Interviewer: What are we working with?

Designer: The target is a nuclear transport factor 2 family protein from Actinomycetes. The binder is a nanobody, numbered sequentially from its first residue.

Target sequence: MTPAQIVTDFYTALAARDPDRIRELADLGFAEGISAQLPASLPYGGEVSGQRRLSKMFQAMARGGAELGPRDLRLTSVIDGGETVAARMRFDYARPDGVIASSAVEVWSFRDGRATRIEAYYDDTAALVAE

Starting nanobody sequence: QVQLQESGGGLVQPGGSLRLSCAASGKIFSFLKLGWYRQAPGKQREPVAISLYDDDTEYAEPVKGRFTISRDNAQNKVYLQMNSLKPEDTAVYYCWLRGVFSSRPSWGQGTQVTVSS

Predicted structure:
Amino acid sequence: MTPAQIVTDFYTALAARDPDRIRELADLGFAEGISAQLPASLPYGGEVSGQRRLSKMFQAMARGGAELGPRDLRLTSVIDGGETVAARMRFDYARPDGVIASSAVEVWSFRDGRATRIEAYYDDTAALVAE
Amino acid sequence: QVQLQESGGGLVQPGGSLRLSCAASGKIFSFLKLGWYRQAPGKQREPVAISLYDDDTEYAEPVKGRFTISRDNAQNKVYLQMNSLKPEDTAVYYCWLRGVFSSRPSWGQGTQVTVSS
């Protein structure tokens, strides 16, 4: 699979609530030392490292029903830069008081056909944590 | 804001065990970062154990293999099992929870753990 195919299939699996497919994509497509940067101000924000940790985290997200964070993800485009792939998406950000329409760009860095880093950039994190 | 109340601290001999509990006044959500910090006399507060979701944990190096964090989201509780306690584990232990509507975390008032002969 190409980097862009891995990224496309990953977000398709998240949207389909398919945690088994997420695990398969992590097994073939994540480097052992992969890291992800999640927006720091969010309840789940910061760095997460490790293929098993990230695979399990994304499998949990794929099961759906999140009480906080992205729901109903819709991949809008994939920008194929070879070993750097950007995914543009929209989603509903879930909060205890309802949902907020949101969007993100997530940048994937690849080496030797495996993702080494995922960087998440949300449109307006201030709106997501505001009362 | 969610209020946090720790319990389970006390005096214990080296090699002993304690289980700390933290009761939250509101719901503990999945993917809400939470955990335990500690502060020894004259030192800065430092992280001990951080959890992002039920299966995710990160431990400070001095406590790896000895301490275990767990969470019961249904009962709004967080636990810290502390085994093989050493005198250097003596500190006030604080429960900690990220804010849902603010970047500012909630802190408990702390529970004293003293490891001494």

Nothing here was measured in a laboratory: the structures and the effects on binding are all computational predictions.

Interviewer: Can you tell me whether Phe101→Asp improves or worsens binding to the target?

Designer: It worsens it, by a large predicted margin, so the starting design remains the best design so far. Phe101 sits in CDR3, the third binding loop, and packs against the target's Arg95, Pro96, Asp97 and Glu131. With aspartate there, the model finds no dependable placement. A likely reason is charge: a negative side chain replaces a greasy ring close to the target's own acidic Asp97 and Glu131.

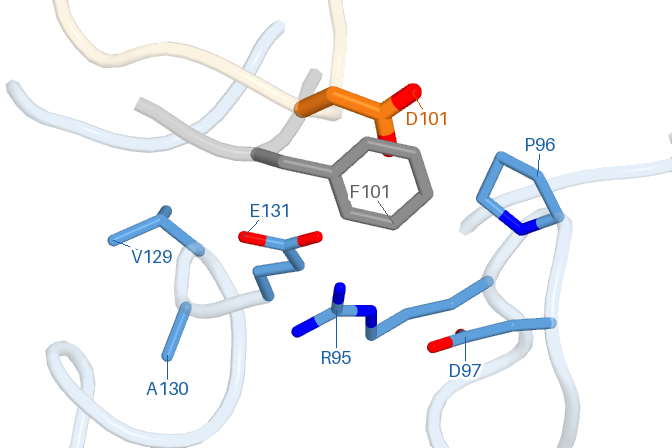
Close-up of Phe101→Asp, with the old side chain in gray, the new one in orange and target residues, including Arg95, Pro96, Asp97 and Glu131, in blue. The close-ups each come from a single predicted structure, whose polar contacts are dashed; only those that persist from model to model count as bonds in the text.

Interviewer: What's the verdict on Phe101→His + Ser102→Met?

Designer: Unfavourable, with much weaker predicted binding; the starting design stays in place. Phe101 makes the contacts just described, while its neighbor Ser102 only grazes the target's Val129. The variant gives no trustworthy pose. Histidine is more polar than phenylalanine, which may suit this patch less well, but the two changes came together and the blame can't be divided.

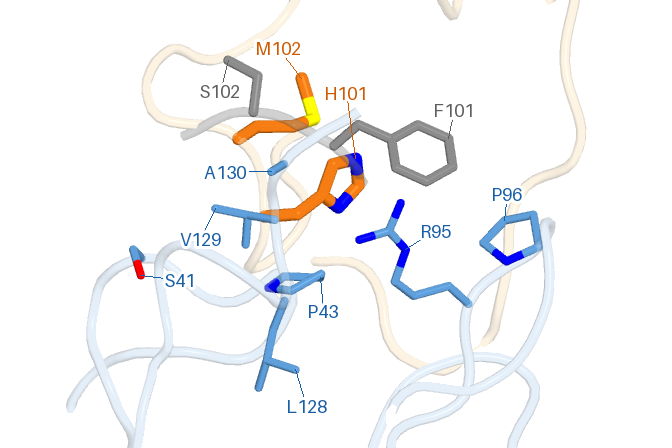
Close-up of Phe101→His + Ser102→Met laid onto the earlier design's pose, near target residues Arg95, Pro96 and Val129.

Interviewer: Would Phe31→Asn + Thr57→Gln likely compromise the hold of the binder on the target?

Designer: Unlikely; the predicted hold tightens plainly, and this variant becomes the best design so far. In CDR1, Phe31 packs on the target's Ala60 and Met61. Asn31 instead hydrogen-bonds to the backbone of Leu68, an option phenylalanine's side chain lacks. In CDR2, Thr57 has only slight contact with the target's Arg53, and Gln57 has no steady contact. The new bond may help, but the pair was not separated.

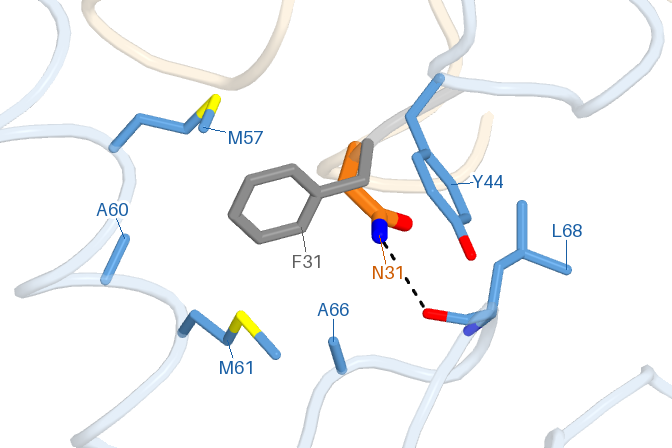
Close-up of Phe31→Asn, with target residues Ala60, Met61 and Leu68.

Interviewer: How is the thermodynamic favourability of binding affected by Ser102→Ile?

Designer: It goes down sharply in the prediction, so the change is not kept. Residue 102, in CDR3, still pairs backbone to backbone with the target's Val129. The losses are elsewhere: Lys33 loses its backbone pairing with Pro43, and Phe101 no longer packs on Asp97. Isoleucine is much bulkier than serine, and that extra bulk may disturb the surrounding fit.

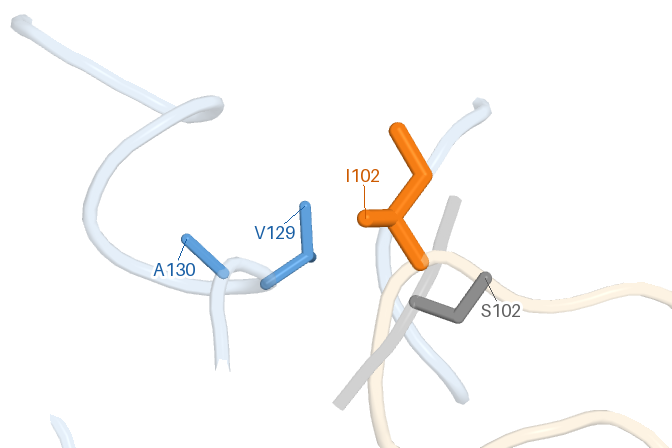
Close-up of Ser102→Ile, with target residues Val129 and Ala130.

Interviewer: True or false: Lys27→Arg would cost the binder some of its binding to the target.

Designer: False; predicted binding is about the same. With no gain, the change isn't carried forward and Lys27 stays. This CDR1 residue forms a salt bridge with the target's Glu67, and arginine forms one too. Both side chains are positively charged, which probably explains why the swap makes so little difference.

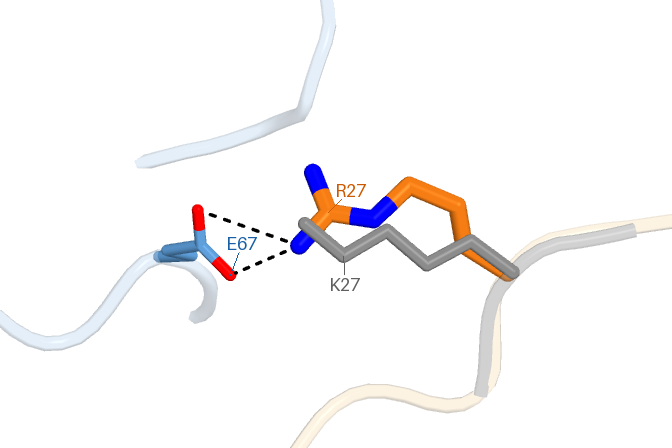
Close-up of Lys27→Arg, with target residue Glu67.

Interviewer: Is the effect of Asn31→Lys on affinity positive, negative, or null?

Designer: Negative, and strongly so by prediction; Asn31 is retained. In the best design so far, its side chain hydrogen-bonds to the backbone of the target's Leu68. Lysine leaves the model without a convincing pose. Its longer, charged side chain may be a poor substitute for compact, neutral asparagine here.

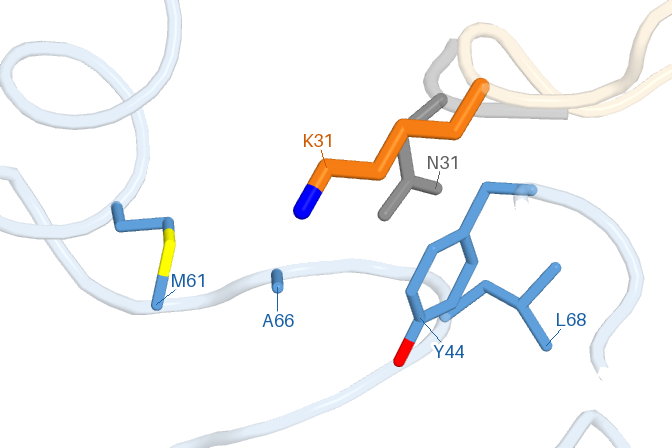
Close-up of Asn31→Lys, with target residues Met61, Ala66 and Leu68.

Interviewer: Can you tell me whether Phe29→Ile + Leu32→Ile improves or worsens binding to the target?

Designer: It worsens it greatly, according to the model, and both changes are dropped. Phe29, in CDR1, packs on the target's Glu67, Leu68 and Pro96; Ile29 makes only faint contact with them. Residue 32 shifts its packing from Pro43 to Leu68. Phe101 also loses Pro96, and Ser102 loses its backbone pairing with Val129. Isoleucine has no aromatic ring to cover the surface as Phe29 does, though the variant doesn't isolate that effect.

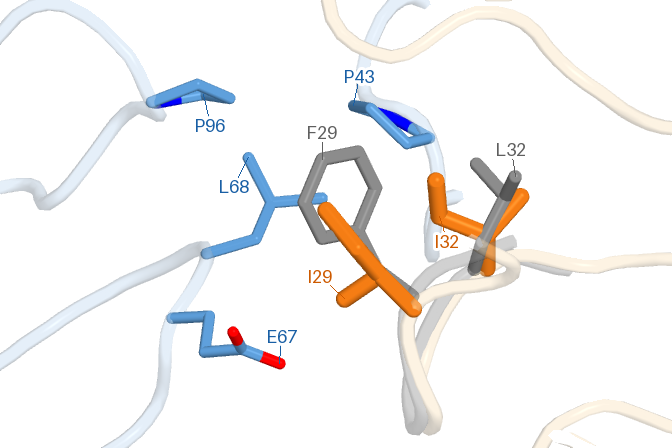
Close-up of Phe29→Ile + Leu32→Ile, with target residues Pro43, Glu67, Leu68 and Pro96.

Interviewer: What's the verdict on Lys27→Thr + Lys33→Phe?

Designer: Unfavourable: predicted binding is far weaker, and the best design so far is unchanged. Both residues are in CDR1. Lys27 bridges to the target's Glu67; Lys33 pairs through its backbone with Pro43, and its side chain hydrogen-bonds to the backbone of Gly45. No reliable pose survives the double change. Neither new side chain carries the positive charge it replaces, but the separate costs remain unknown.

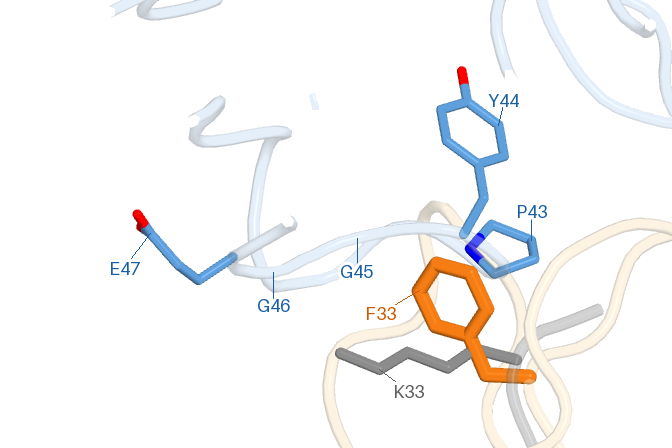
Close-up of Lys33→Phe laid onto the earlier design's pose, with target residues Pro43, Gly45 and Glu47.

Interviewer: Would Arg98→Phe likely compromise the hold of the binder on the target?

Designer: Yes, severely, in the prediction, so Arg98 stays. This CDR3 side chain hydrogen-bonds to the backbone of the target's Ala40 and Leu42 and packs on Pro43. Phe98 keeps only the Pro43 packing, since its side chain can't hydrogen-bond in that way. Ser102 also loses its pairing with Val129. The binder's Tyr53 gains a bond to the backbone of the target's Arg53, apparently too little to compensate.

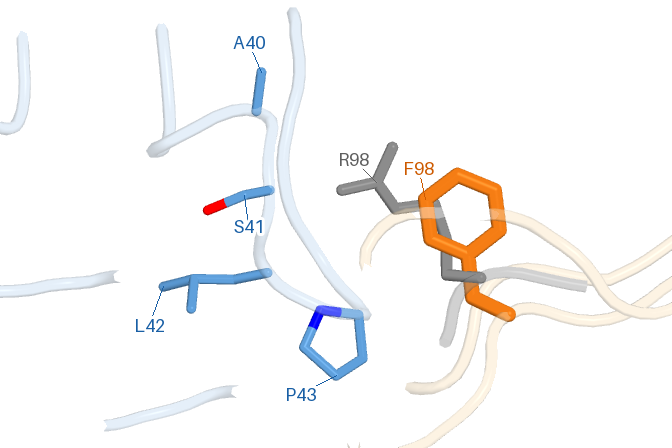
Close-up of Arg98→Phe, with target residues Ala40, Ser41, Leu42 and Pro43.

Interviewer: How is the thermodynamic favourability of binding affected by Leu52→Phe + Ser102→Phe?

Designer: It goes down a great deal by prediction, and neither change is kept. In CDR2, residue 52 moves from packing on the target's Val48 and Arg53 to Met57. Phe102 keeps the backbone pairing with Val129 and packs on it as well. Leu32 and Tyr53 gain contacts with Leu68 and Ala60, but Lys33 loses its bonds to Pro43 and Gly45, and Phe101 loses Asp97. Two added bulky rings may shift the binder, though which matters more is unclear.

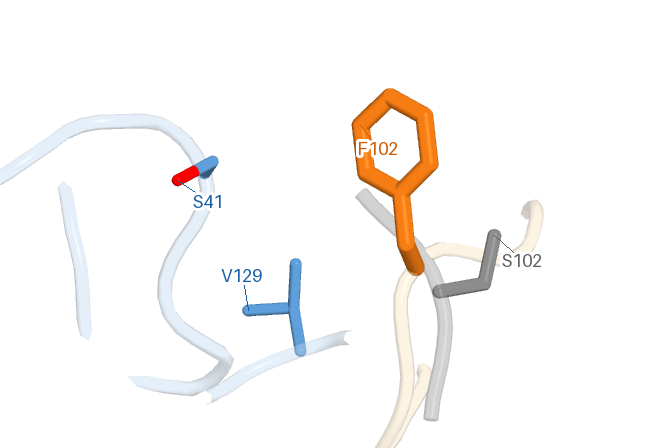
Close-up of Ser102→Phe, with target residues Ser41 and Val129.

Interviewer: True or false: Tyr53→Gln + Val100→Ile would cost the binder some of its binding to the target.

Designer: True; a large loss is predicted, and the best design so far stands. Tyr53, in CDR2, packs on the target's Lys56 and Met57 and hydrogen-bonds to Met57's backbone. Gln53 has only a weak touch on Met57, perhaps because it lacks the aromatic ring. Ile100, in CDR3, packs on Leu68 and Pro96 just as Val100 does. The contacts therefore point towards position 53, without proving it.

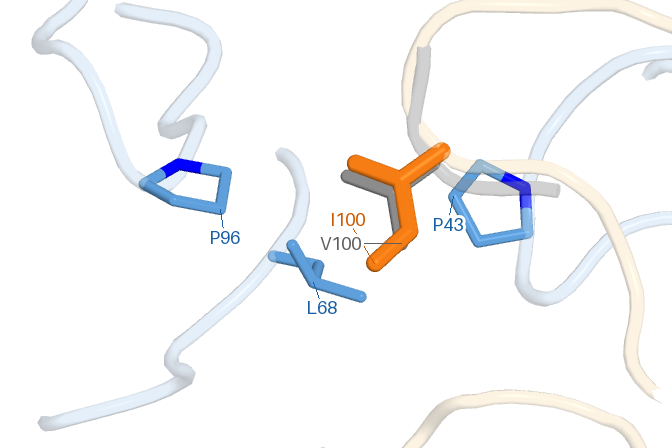
Close-up of Val100→Ile, with target residues Pro43, Leu68 and Pro96.

Interviewer: Is the effect of Leu32→Glu + Val100→His on affinity positive, negative, or null?

Designer: Negative: binding is predicted to be plainly worse, and the pair is set aside. At the changed positions the contacts look respectable. Glu32 still packs on the target's Pro43, while His100 adds Pro43 to its packing on Leu68 and Pro96, plus a backbone hydrogen bond to Arg95. Tyr53 and Ser103 gain packing too. However, Phe29 loses Pro96, and Phe101 loses Arg95 and Asp97. Those lost aromatic contacts may outweigh the gains.

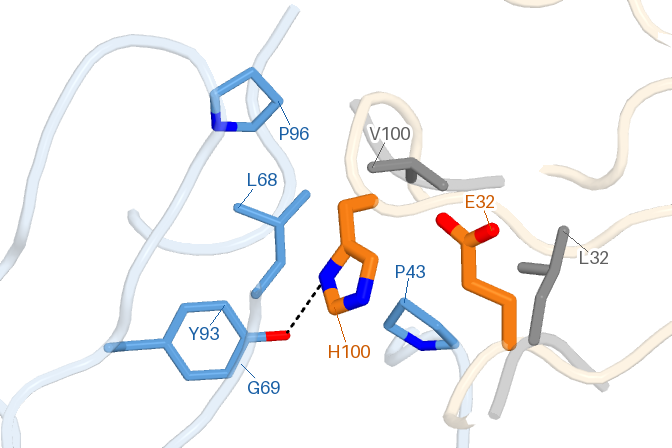
Close-up of Val100→His + Leu32→Glu, with target residues Pro43, Leu68 and Pro96.

Interviewer: Can you tell me whether Lys33→Val improves or worsens binding to the target?

Designer: It worsens it, again by a wide predicted margin, and Lys33 remains. This time position 33 changes alone. The lysine's backbone pairs with the target's Pro43 and its side chain bonds to Gly45's backbone; with valine, the model can't place the binder confidently. Valine's side chain can't form a hydrogen bond, which probably contributes.

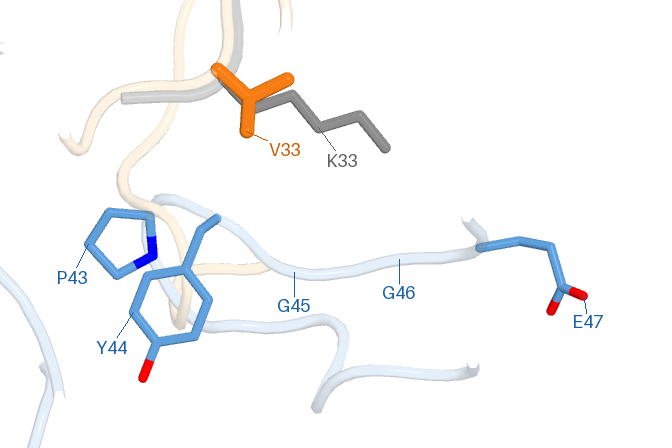
Close-up of Lys33→Val laid onto the earlier design's pose, with target residues Pro43, Tyr44 and Gly45.

Interviewer: What's the verdict on Arg98→Lys?

Designer: Favourable: predicted binding plainly improves, and this becomes the best design so far. Lys98 keeps the hydrogen bond to the backbone of the target's Ala40, gives up the one to Leu42, and packs on Gly45 as well as Pro43. Ser30 also gains a hydrogen bond to Glu67. Lysine preserves the positive charge and bonding ability, but the contacts don't fully explain why it beats arginine.

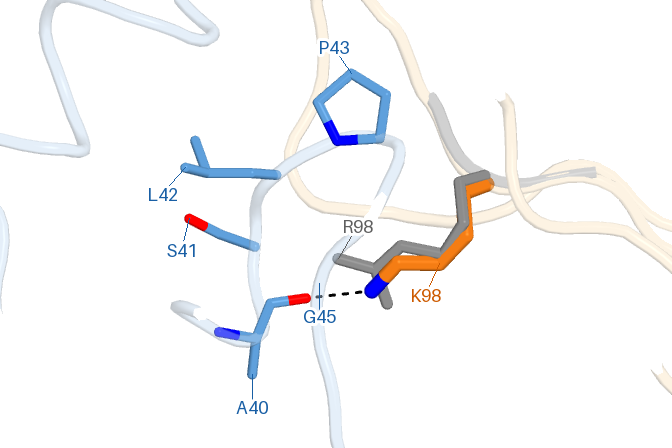
Close-up of Arg98→Lys, with target residues Ala40, Leu42, Pro43 and Gly45.

Interviewer: Would Phe29→Arg likely compromise the hold of the binder on the target?

Designer: Yes, heavily, by prediction, so Phe29 stays. Its ring packs on the target's Glu67, Leu68 and Pro96. Arginine might seem attractive beside acidic Glu67, yet no dependable pose results. Probably a charged chain can't replace the greasy contact with Leu68 and Pro96.

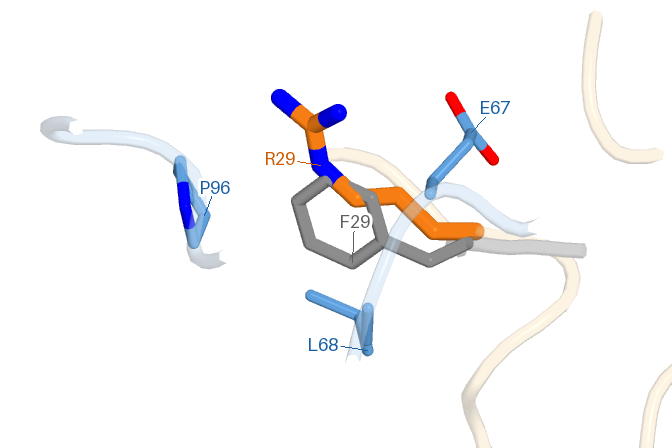
Close-up of Phe29→Arg laid onto the earlier design's pose, with target residues Glu67, Leu68 and Pro96.

Interviewer: How is the thermodynamic favourability of binding affected by Gly99→Leu?

Designer: It goes down, a plain predicted loss, and Gly99 is kept. In CDR3, Gly99 lightly touches the target's Ser41, Leu42 and Pro43; Leu99 makes only slight contact with Pro43. Leu52 gains packing on Val48, but Lys98 loses Gly45. A sizeable side chain where glycine has none may upset the loop.

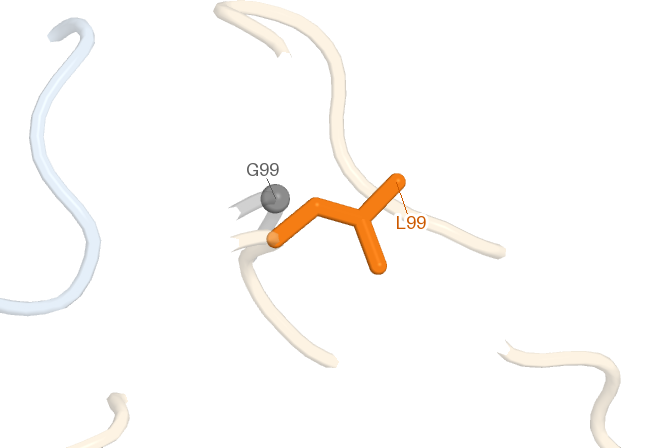
Close-up of Gly99→Leu, with no target residue close enough to be drawn.

Interviewer: True or false: Asn31→Trp + Lys98→Val would cost the binder some of its binding to the target.

Designer: True, and the predicted loss is large; neither change is adopted. Asn31 bonds to the backbone of the target's Leu68, and Lys98 bonds to that of Ala40 while packing on Pro43 and Gly45. The variant yields no convincing pose. Neither replacement is suited to restoring those particular bonds, but their individual effects can't be told apart.

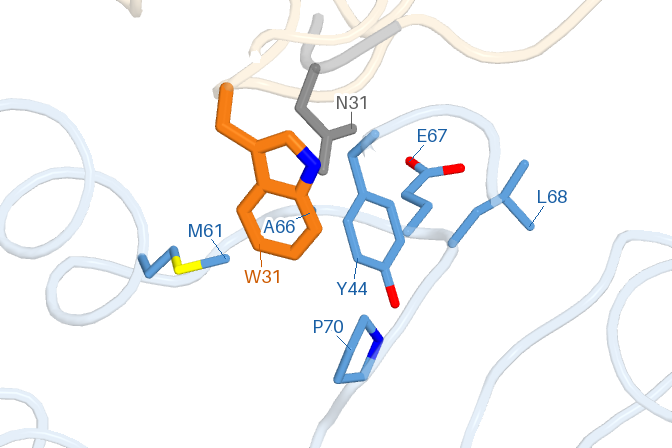
Close-up of Asn31→Trp, with target residues Met61, Glu67 and Leu68.

Interviewer: Is the effect of Phe29→Val + Glu58→Asp on affinity positive, negative, or null?

Designer: Negative, with plainly weaker predicted binding, so the best design so far holds. Val29 still packs on the target's Glu67 and Leu68 but loses Pro96. In CDR2, Glu58 has a salt bridge to Arg53, whereas Asp58 scarcely reaches it. Ser30 loses its bonds to Glu67, while Asn31 gains packing on Leu68. Both new side chains are smaller, which may leave contacts unfilled; the shares are unresolved.

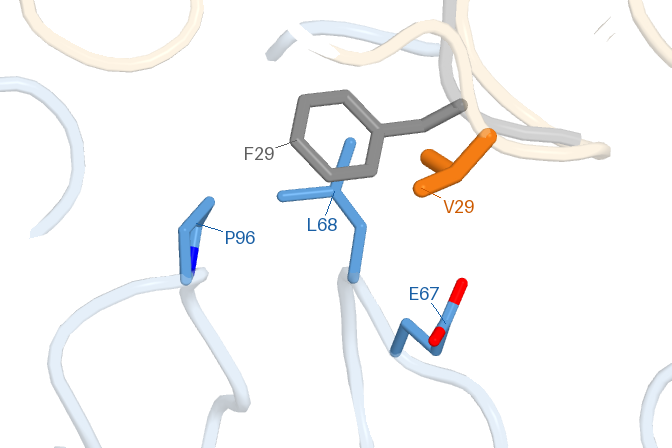
Close-up of Phe29→Val, with target residues Glu67, Leu68 and Pro96.

Interviewer: Which design comes out on top overall?

Designer: The one carrying Phe31→Asn + Thr57→Gln + Arg98→Lys. It is predicted to bind far better than the starting nanobody.

Best design sequence: QVQLQESGGGLVQPGGSLRLSCAASGKIFSNLKLGWYRQAPGKQREPVAISLYDDDQEYAEPVKGRFTISRDNAQNKVYLQMNSLKPEDTAVYYCWLKGVFSSRPSWGQGTQVTVSS

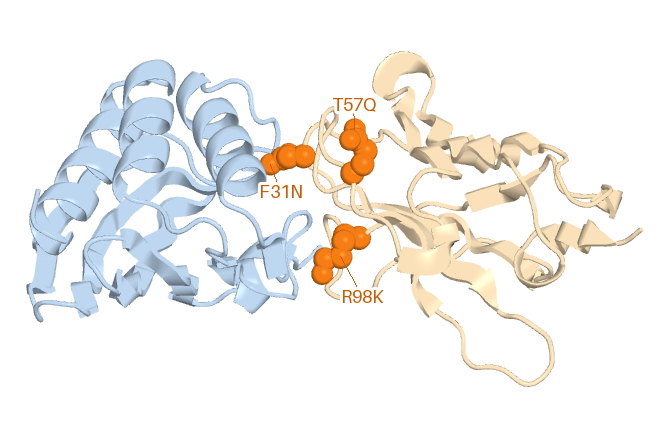
The whole final complex, with the target in pale blue, the binder in pale orange and the side chains that differ from the start as orange spheres.

Interviewer: So what does this target want from a binder?

Designer: The predictions favor aromatic rings at 29 and 101, covering the target's Leu68–Pro96 patch and the stretch from Arg95 to Asp97. Charge fares badly at both: Phe29→Arg and Phe101→Asp each fail alone. Smaller greasy residues at 29 also lose, though only in paired changes.

They favor a positive charge at 27, facing Glu67, where lysine and arginine are equivalent. At 33, keep lysine for Pro43 and Gly45; valine alone is heavily penalized. At 98, lysine is best, arginine next, and phenylalanine much worse. Asparagine suits 31, where lysine fails alone, although its original benefit arrived together with Thr57→Gln.

Keep 99 as glycine and 102 small: isoleucine alone hurts at 102, and larger residues there also lose in combinations. Tyrosine at 53, and leucine at 32 and 52, look worth keeping, but they were only changed alongside other residues. Valine at 100 serves well, with its alternatives similarly unresolved.

Finally, acidic Asp56 and Glu58 pair with the target's Arg53, and Asp55 with Lys56. Keeping those charges is sensible, though 55 and 56 were never varied and 58 only in a pair. Above all, avoid judging a change by its own contacts: several variants keep theirs and are still predicted to lose because contacts elsewhere fall away.